# Shaping a nanobody against a Flavobacterium DUF3887 protein

The target, a DUF3887 domain-containing protein from an unclassified Flavobacterium: MKTGFLLLFLLTSGLKGFSQSTVHKNAVDVFLLRYNENNFNGIYESFSTKMREAHTKEYYLSFFSRVKQEYGRLTLLELLQYKETASHKTRGEYNGNFESGNLTVRISTDSENRIIGLYFLKGDIFL

The starting nanobody: QVKLEESGGGLVQAGRSLRLSCAASEHLSSFRLMGWFRQAPGKERESVAVIGISSGIPSYADSVKGRFTISRDNAKKTLYLQMNSLKPEDTAVYYCAAQSRRDIGFASWGQGTQVTVSS

The two are predicted to dock like this:
């Protein structure tokens, strides 16, 4: 878990809290807006083709609805770890404060600002 | 305090265009996202178009994709919404809003400008 933080520190020497790319940050901000609006279809439309093929649309919409029903609005996303690959794929891991609890939120994007991975974790357990 | 002031609303026939403007009291680089929201009678307010100020990347509601274009002029501290091929369903009060770099949500809002699209 903490190995990614050390790698980010070593790669960027003098690491600061604004190391995540503007493209990745934009995708996270739009995800947050849409989640809080209950615009789950809009989140689905931001997925890469590969991610949309992994499950049905109904699966994703139902999943977001259940997370929203159980945890409520996102009130804070605090960056814990950020990585960027040579192919410009990114992964941000966040401590997510919700109205009714906390989850770790992991969001990955590609160079076209599409979501290629999205995970909610309670502790180490994927939802 | 941030002030946002909308203009450009009005009454137009379906199929016509309008351009909304939102003047900000400070430089747009102070914000993470800026955007246009709308609220129709009896409905919840919804995002229409947002733009990441640093990224320049716009995002649109499905109902307006291909018809509406969000843009900004940093020198004039102004956000725009070009609304083409307007439909009666676009009738709403349109709000300009901004998310500061410190905030997780949209905390700054204009007073709104009415857009009415007649058939």
């Amino acid at each position: 878990m903490k190995t990614g933080f050390l790698l980010l520190f070593l790669l960027t020497s003098g690491l600061k809290g604004f190391s995540q790319s503007t493209v990745h940050k934009n995708a996270v901000d739009v995800f947050l807006l849409r989640y809080n609006e209950n615009n789950f279809n809009g989140i689905y439309e931001s997925f890469s083709t590969k991610m949309r093929e992994a499950h049905t649309k109904e699966y994703y919409l139902s999943f977001f609805s259940r997370v929203k029903q159980e945890y409520g609005r996102l009130t804070l996303l605090e960056l814990l770890q950020y990585k960027e690959t040579a192919s410009h794929k990114t992964r941000g891991e966040y401590n997510g404060n919700f109205e009714s609890g906390n989850l770790t939120v992991r969001i990955s994007t590609d160079s076209e600002n599409r979501i290629i991975g999205l995970y909610f974790l309670k502790g180490d357990i994927f939802l | 305090q941030v002030k946002l002031e909308e203009s450009g609303g009005g009454l137009v026939q379906a199929g016509r265009s309008l351009r909304l403007s939102c003047a900000a009291s400070e430089h747009l680089s102070s914000f993470r996202l800026m955007g246009w929201f709308r609220q129709a009678p009896g409905k919840e307010r919804e995002s229409v178009a947002v733009i990441g100020i640093s990224s320049g990347i716009p995002s649109y509601a499905d109902s307006v994709k291909g018809r509406f274009t969000i843009s900004r002029d940093n020198a004039k501290k102004t956000l725009y919404l070009q609304m083409n091929s307007l439909k009666p369903e676009d009738t709403a009060v349109y709000y300009c809003a901004a998310q500061s770099r410190r905030d997780i949500g949209f905390a700054s809002w204009g007073q709104g400008t009415q857009v009415t699209v007649s058939s």

The site is largely helical. Target Val30, Leu32 and Leu33 offer hydrophobic surface among polar Asn26, Asp29 and Arg34, while the nanobody's CDR3 loop reaches a target strand at Thr75 to Leu77. Numbering is sequential along each chain.

All structures and binding changes here are computed, not measured. Each mutant alters the baseline, the best nanobody so far.

## Ser55Leu, Gln99Leu and Phe106Lys

Q: Do Ser55Leu, Gln99Leu and Phe106Lys raise, lower or preserve binding?

A: They raise predicted binding and become part of the baseline. Leu55 trades a hydrogen bond to target Asn26 for contact with target Val23. Leu99 meets target Leu32, where glutamine only grazed target Asp29, and Lys106 gives up phenylalanine's contact with target Leu33. The pose also shifts, and no substitution earns sole credit.

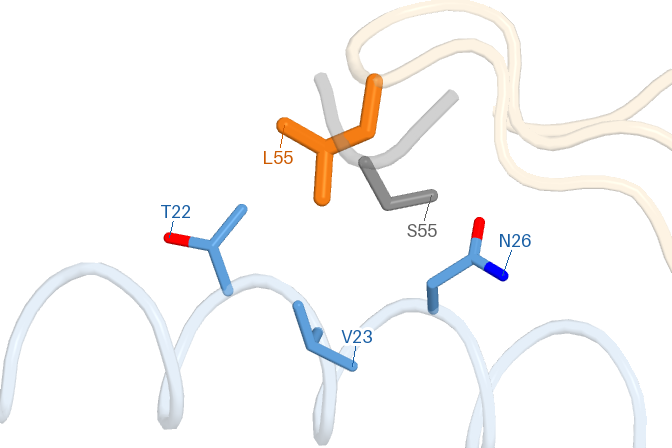
Ser55Leu, old side chain gray and new orange, with target Thr22, Val23 and Asn26 in blue. Each close-up shows one of several predicted models, with close polar atoms joined by dashes; the text follows the consensus of the predictions, so the two can differ.

## Arg32Thr, Val50Tyr and Gly105Tyr

Q: Is combining Arg32Thr, Val50Tyr and Gly105Tyr a gain, a loss or neutral?

A: A large predicted loss, with no reliable placement on the target. Threonine cannot reproduce Arg32's salt bridge to target Asp29, though either tyrosine could also be responsible.

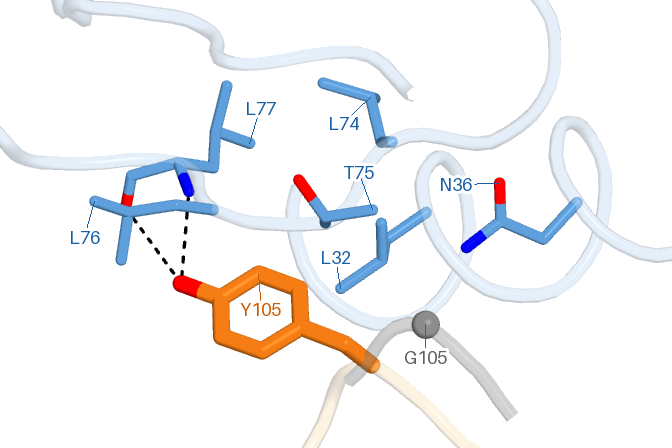
Gly105Tyr near target Leu32, Asn36 and Leu74 to Leu77.

## Gly52Asn, Ile53Leu and Lys106His

Q: How would you characterise the effect of Gly52Asn, Ile53Leu and Lys106His?

A: Neutral: modelled binding hardly changes, and the baseline stays. Asn52 only brushes the target, and position 53 still makes no lasting contact. His106 rests against target Arg73, but binder Ser59 loses its hydrogen bond to target Arg34.

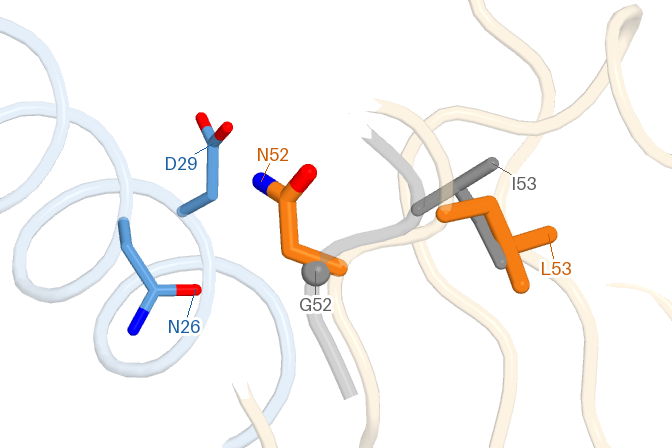
Gly52Asn and Ile53Leu with target Asn26 and Asp29.

## Val50Trp

Q: Would Val50Trp help or hurt the interaction?

A: It is predicted to hurt badly. Valine sits against target Val30, whereas the mutant finds no convincing pose. The bulky indole probably cannot fit against this helix.

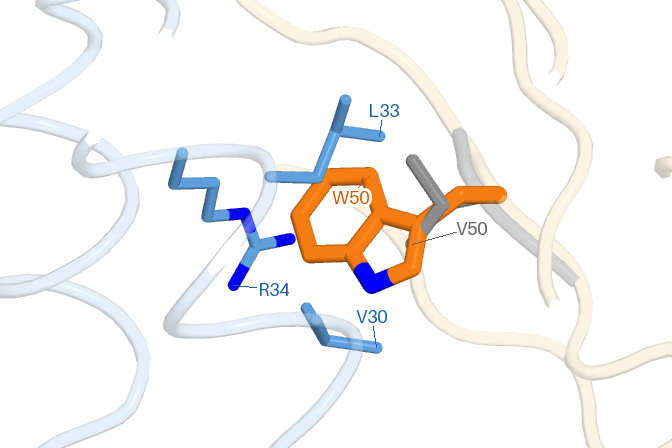
Val50Trp laid onto the baseline pose, with target Val30, Leu33 and Arg34.

## Leu33Tyr, Gly52His and Lys106Arg

Q: Suppose Leu33Tyr, Gly52His and Lys106Arg were present. Would this be a poorer binder?

A: Yes, a far poorer one in the model, with its position uncertain. Binder Leu33 lies against target Val30 and Leu33, so tyrosine may crowd the helix, although its effect is not isolated.

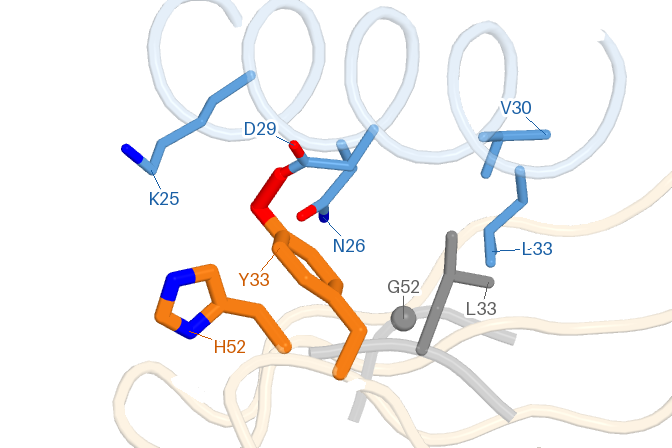
Leu33Tyr and Gly52His with target Asn26, Asp29, Val30 and Leu33.

## Leu33His, Ser59Trp and Gly105Tyr

Q: Would Leu33His, Ser59Trp and Gly105Tyr strengthen the grip?

A: No, the predicted grip weakens sharply, and no dependable complex emerges. Histidine brings polarity to a hydrophobic contact, and tryptophan replaces the serine bonded to target Arg34. Any of the three could contribute.

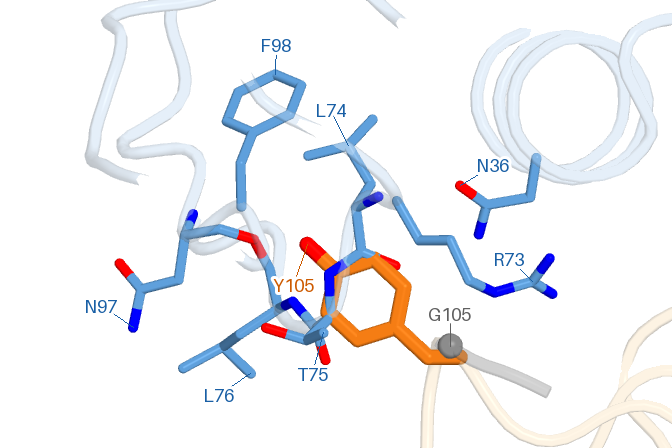
Gly105Tyr laid onto the baseline pose, near target Asn36 and Arg73 to Leu76.

## Ile104Val and Lys106Gly

Q: Do Ile104Val and Lys106Gly raise, lower or preserve binding?

A: They lower predicted binding. The shorter Val104 keeps target Thr75 and Leu76 but loses target Leu32, Leu77 and a backbone hydrogen bond to target Asn36. Position 106 only skims target Arg73 either way. Lost packing may matter, as may glycine's flexibility.

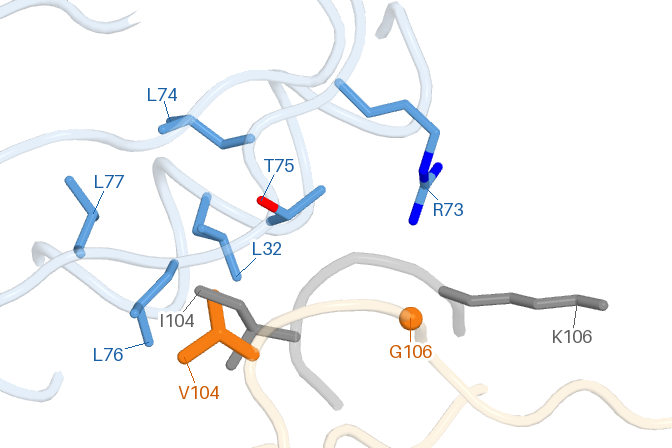
Ile104Val and Lys106Gly with target Leu32 and Arg73 to Leu77.

## Leu55Gly and Ile104Val

Q: Is Leu55Gly with Ile104Val a gain, a loss or neutral?

A: Neutral by prediction, so neither is kept. Val104 nearly leaves the target strand, while Gly55 swaps packing against target Thr22 and Val23 for a backbone hydrogen bond to target Asn26. That bond may compensate, or valine may simply cost little.

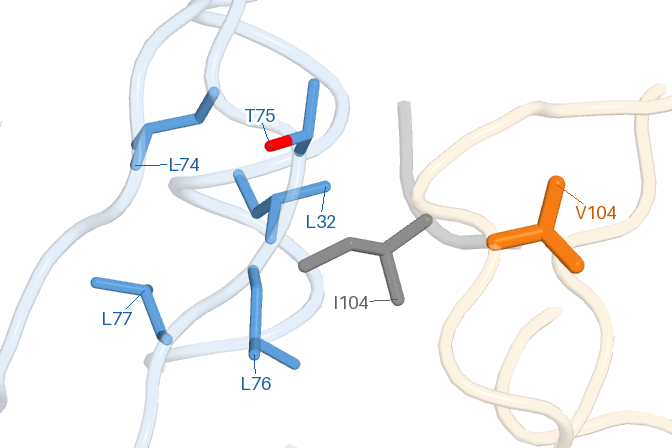
Ile104Val with target Leu32 and Leu74 to Leu77.

## Val50Tyr, Ile57Gln and Gly105Leu

Q: What effect do Val50Tyr, Ile57Gln and Gly105Leu have?

A: Very unfavourable: computed binding suffers and the pose is unresolved. Given Val50Trp, an aromatic ring crowding target Val30 is a likely cause, though glutamine also replaces a hydrophobic partner of target Val23.

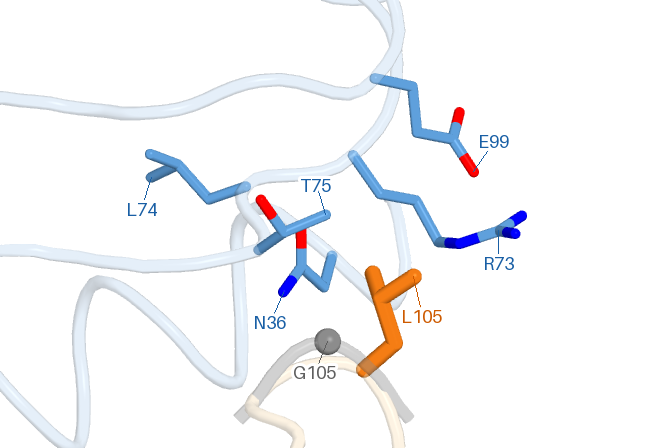
Gly105Leu near target Asn36, Arg73 and Thr75.

## Leu33Val

Q: Would Leu33Val help or hurt?

A: It helps predicted binding and joins the baseline. Valine retains target Val30 and Leu33 and adds target Asp29. Binder Val50 now reaches target Leu33, and binder Ile57 gains packing and a backbone hydrogen bond with target Asn26. The smaller side chain plausibly lets the nanobody settle closer to the helix.

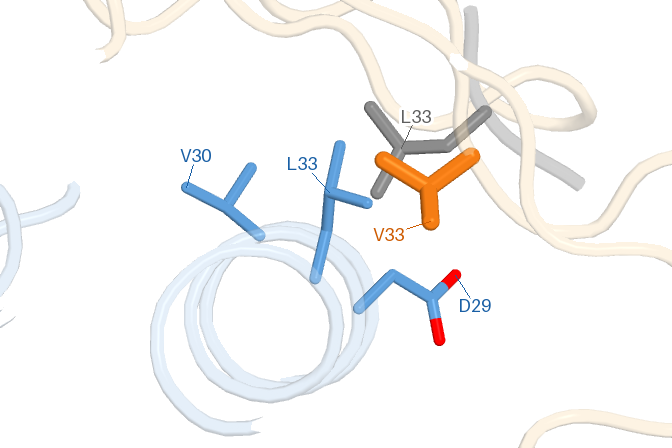
Leu33Val with target Asp29, Val30 and Leu33.

## Leu99Met

Q: Suppose Leu99Met were present. Would binding be poorer?

A: No, it is expected to be about as good, and leucine stays. Methionine, also hydrophobic, keeps target Leu32 and Leu33 and adds target Asp29, while backbone hydrogen bonds to target Asn26 disappear elsewhere.

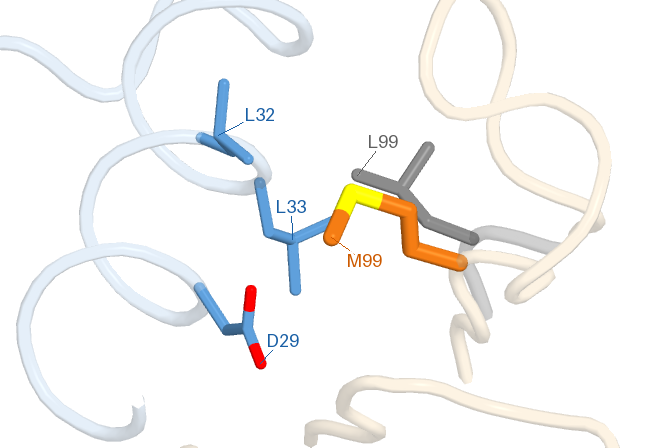
Leu99Met with target Asp29, Leu32 and Leu33.

## Gly52Pro

Q: Would Gly52Pro strengthen the grip?

A: No, modelled binding stays roughly level, and glycine remains. Proline lacks an amide hydrogen and loses the backbone bond to target Asn26, but its packing against target Asn26 and Val30 may make up the difference.

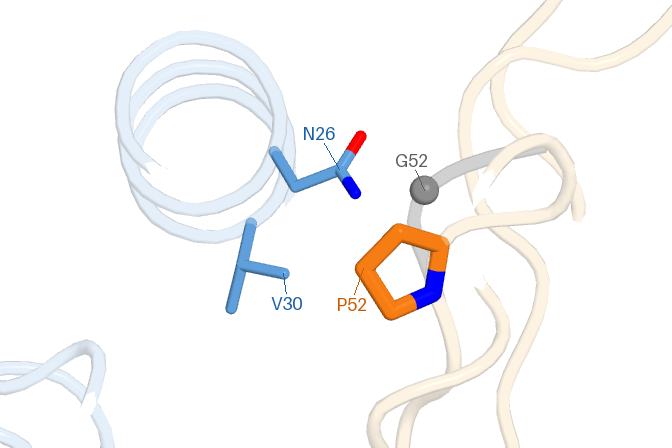
Gly52Pro with target Asn26 and Val30.

## Ile57Thr

Q: Does Ile57Thr raise, lower or preserve binding?

A: It preserves predicted binding and is not carried forward. Threonine exchanges packing against target Val23 and Asn26 for contact with target Asn113. The backbone hydrogen bond to target Asn26 survives, suggesting some freedom in this side chain.

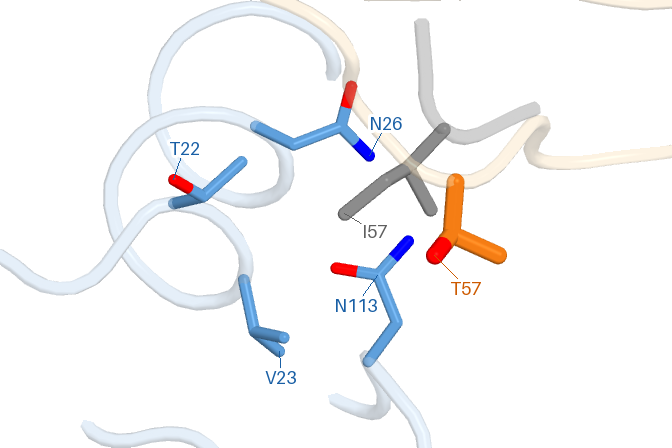
Ile57Thr with target Val23, Asn26 and Asn113.

## Leu55Ser and Gly105Trp

Q: Is Leu55Ser with Gly105Trp a gain, a loss or neutral?

A: A predicted gain, and both enter the baseline. Ser55 leaves target Thr22 and restores its original hydrogen bond to target Asn26. Where glycine made only glancing contact, Trp105 lies against target Arg73 and Thr75, with a backbone hydrogen bond to the arginine. Either substitution may drive the gain, but position 105 evidently can hold bulk in this setting.

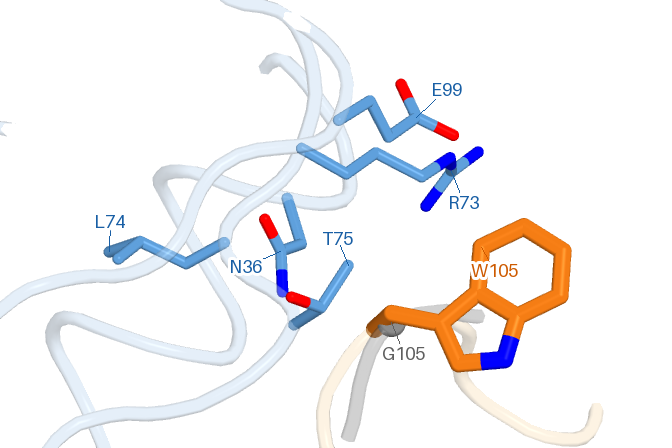
Gly105Trp with target Asn36, Arg73 and Thr75.

## Val33Ile, Leu99Phe and Ile104Arg

Q: How would you characterise Val33Ile, Leu99Phe and Ile104Arg together?

A: Neutral: computed binding is similar, and the baseline holds. Ile33 and Phe99 keep their predecessors' partners. Arg104 abandons isoleucine's packing for a backbone hydrogen bond to target Arg73, while binder Trp105 picks up target Leu32 and Asn36, perhaps covering the loss.

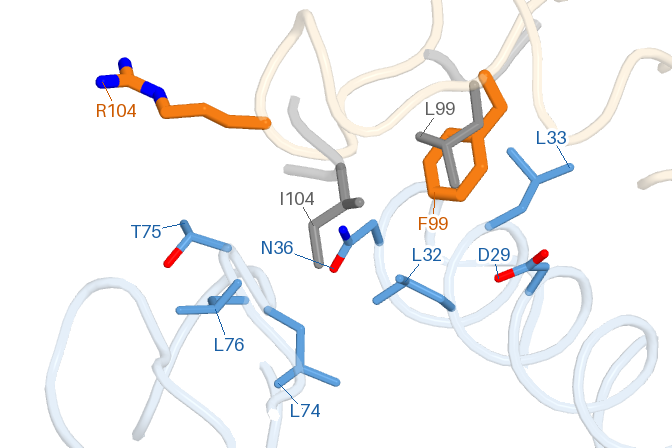
Ile104Arg and Leu99Phe near target Leu32, Leu33, Asn36 and Thr75.

## Val50Gly, Ser55His and Ile104Ser

Q: Would Val50Gly, Ser55His and Ile104Ser help or hurt?

A: They hurt predicted binding severely, leaving no trustworthy pose. Stripping hydrophobic side chains from both the target's helix and its strand is a plausible cause, as is replacing the serine bonded to target Asn26.

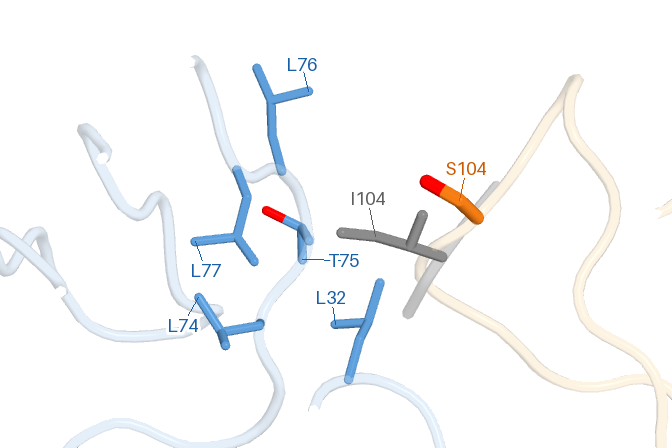
Ile104Ser with target Leu32 and Leu74 to Leu77.

## What this target wants

The best design carries Leu33Val, Gln99Leu, Gly105Trp and Phe106Lys. Its interface is modelled with confidence, and it is predicted to bind far better than the start.

Its sequence: QVKLEESGGGLVQAGRSLRLSCAASEHLSSFRVMGWFRQAPGKERESVAVIGISSGIPSYADSVKGRFTISRDNAKKTLYLQMNSLKPEDTAVYYCAALSRRDIWKASWGQGTQVTVSS

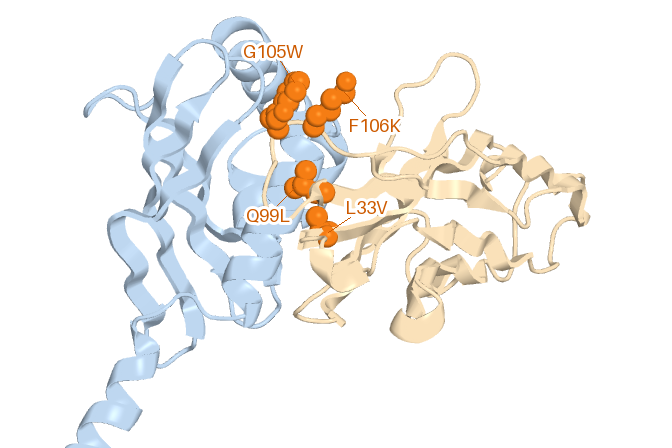
The final complex, target pale blue and binder pale orange, with side chains that differ from the start as orange spheres.

The predictions favour compact hydrophobic residues at binder positions 33 and 50, facing target Asp29, Val30 and Leu33, and a larger one at 99 against target Leu32 and Leu33. Binder Ile104 and Trp105 cover the target from Arg73 to Leu76. Polar contacts complete the favoured design: binder Arg32 pairs with target Asp29, Ser55 with target Asn26, and Ser59 with target Arg34. Binder positions 52, 57 and 99 accept some variety.

The predictions argue most clearly against a large aromatic at binder position 50. Rings at 33, removing Arg32, and shrinking 50 and 104 together also look risky, although that evidence comes only from combined substitutions.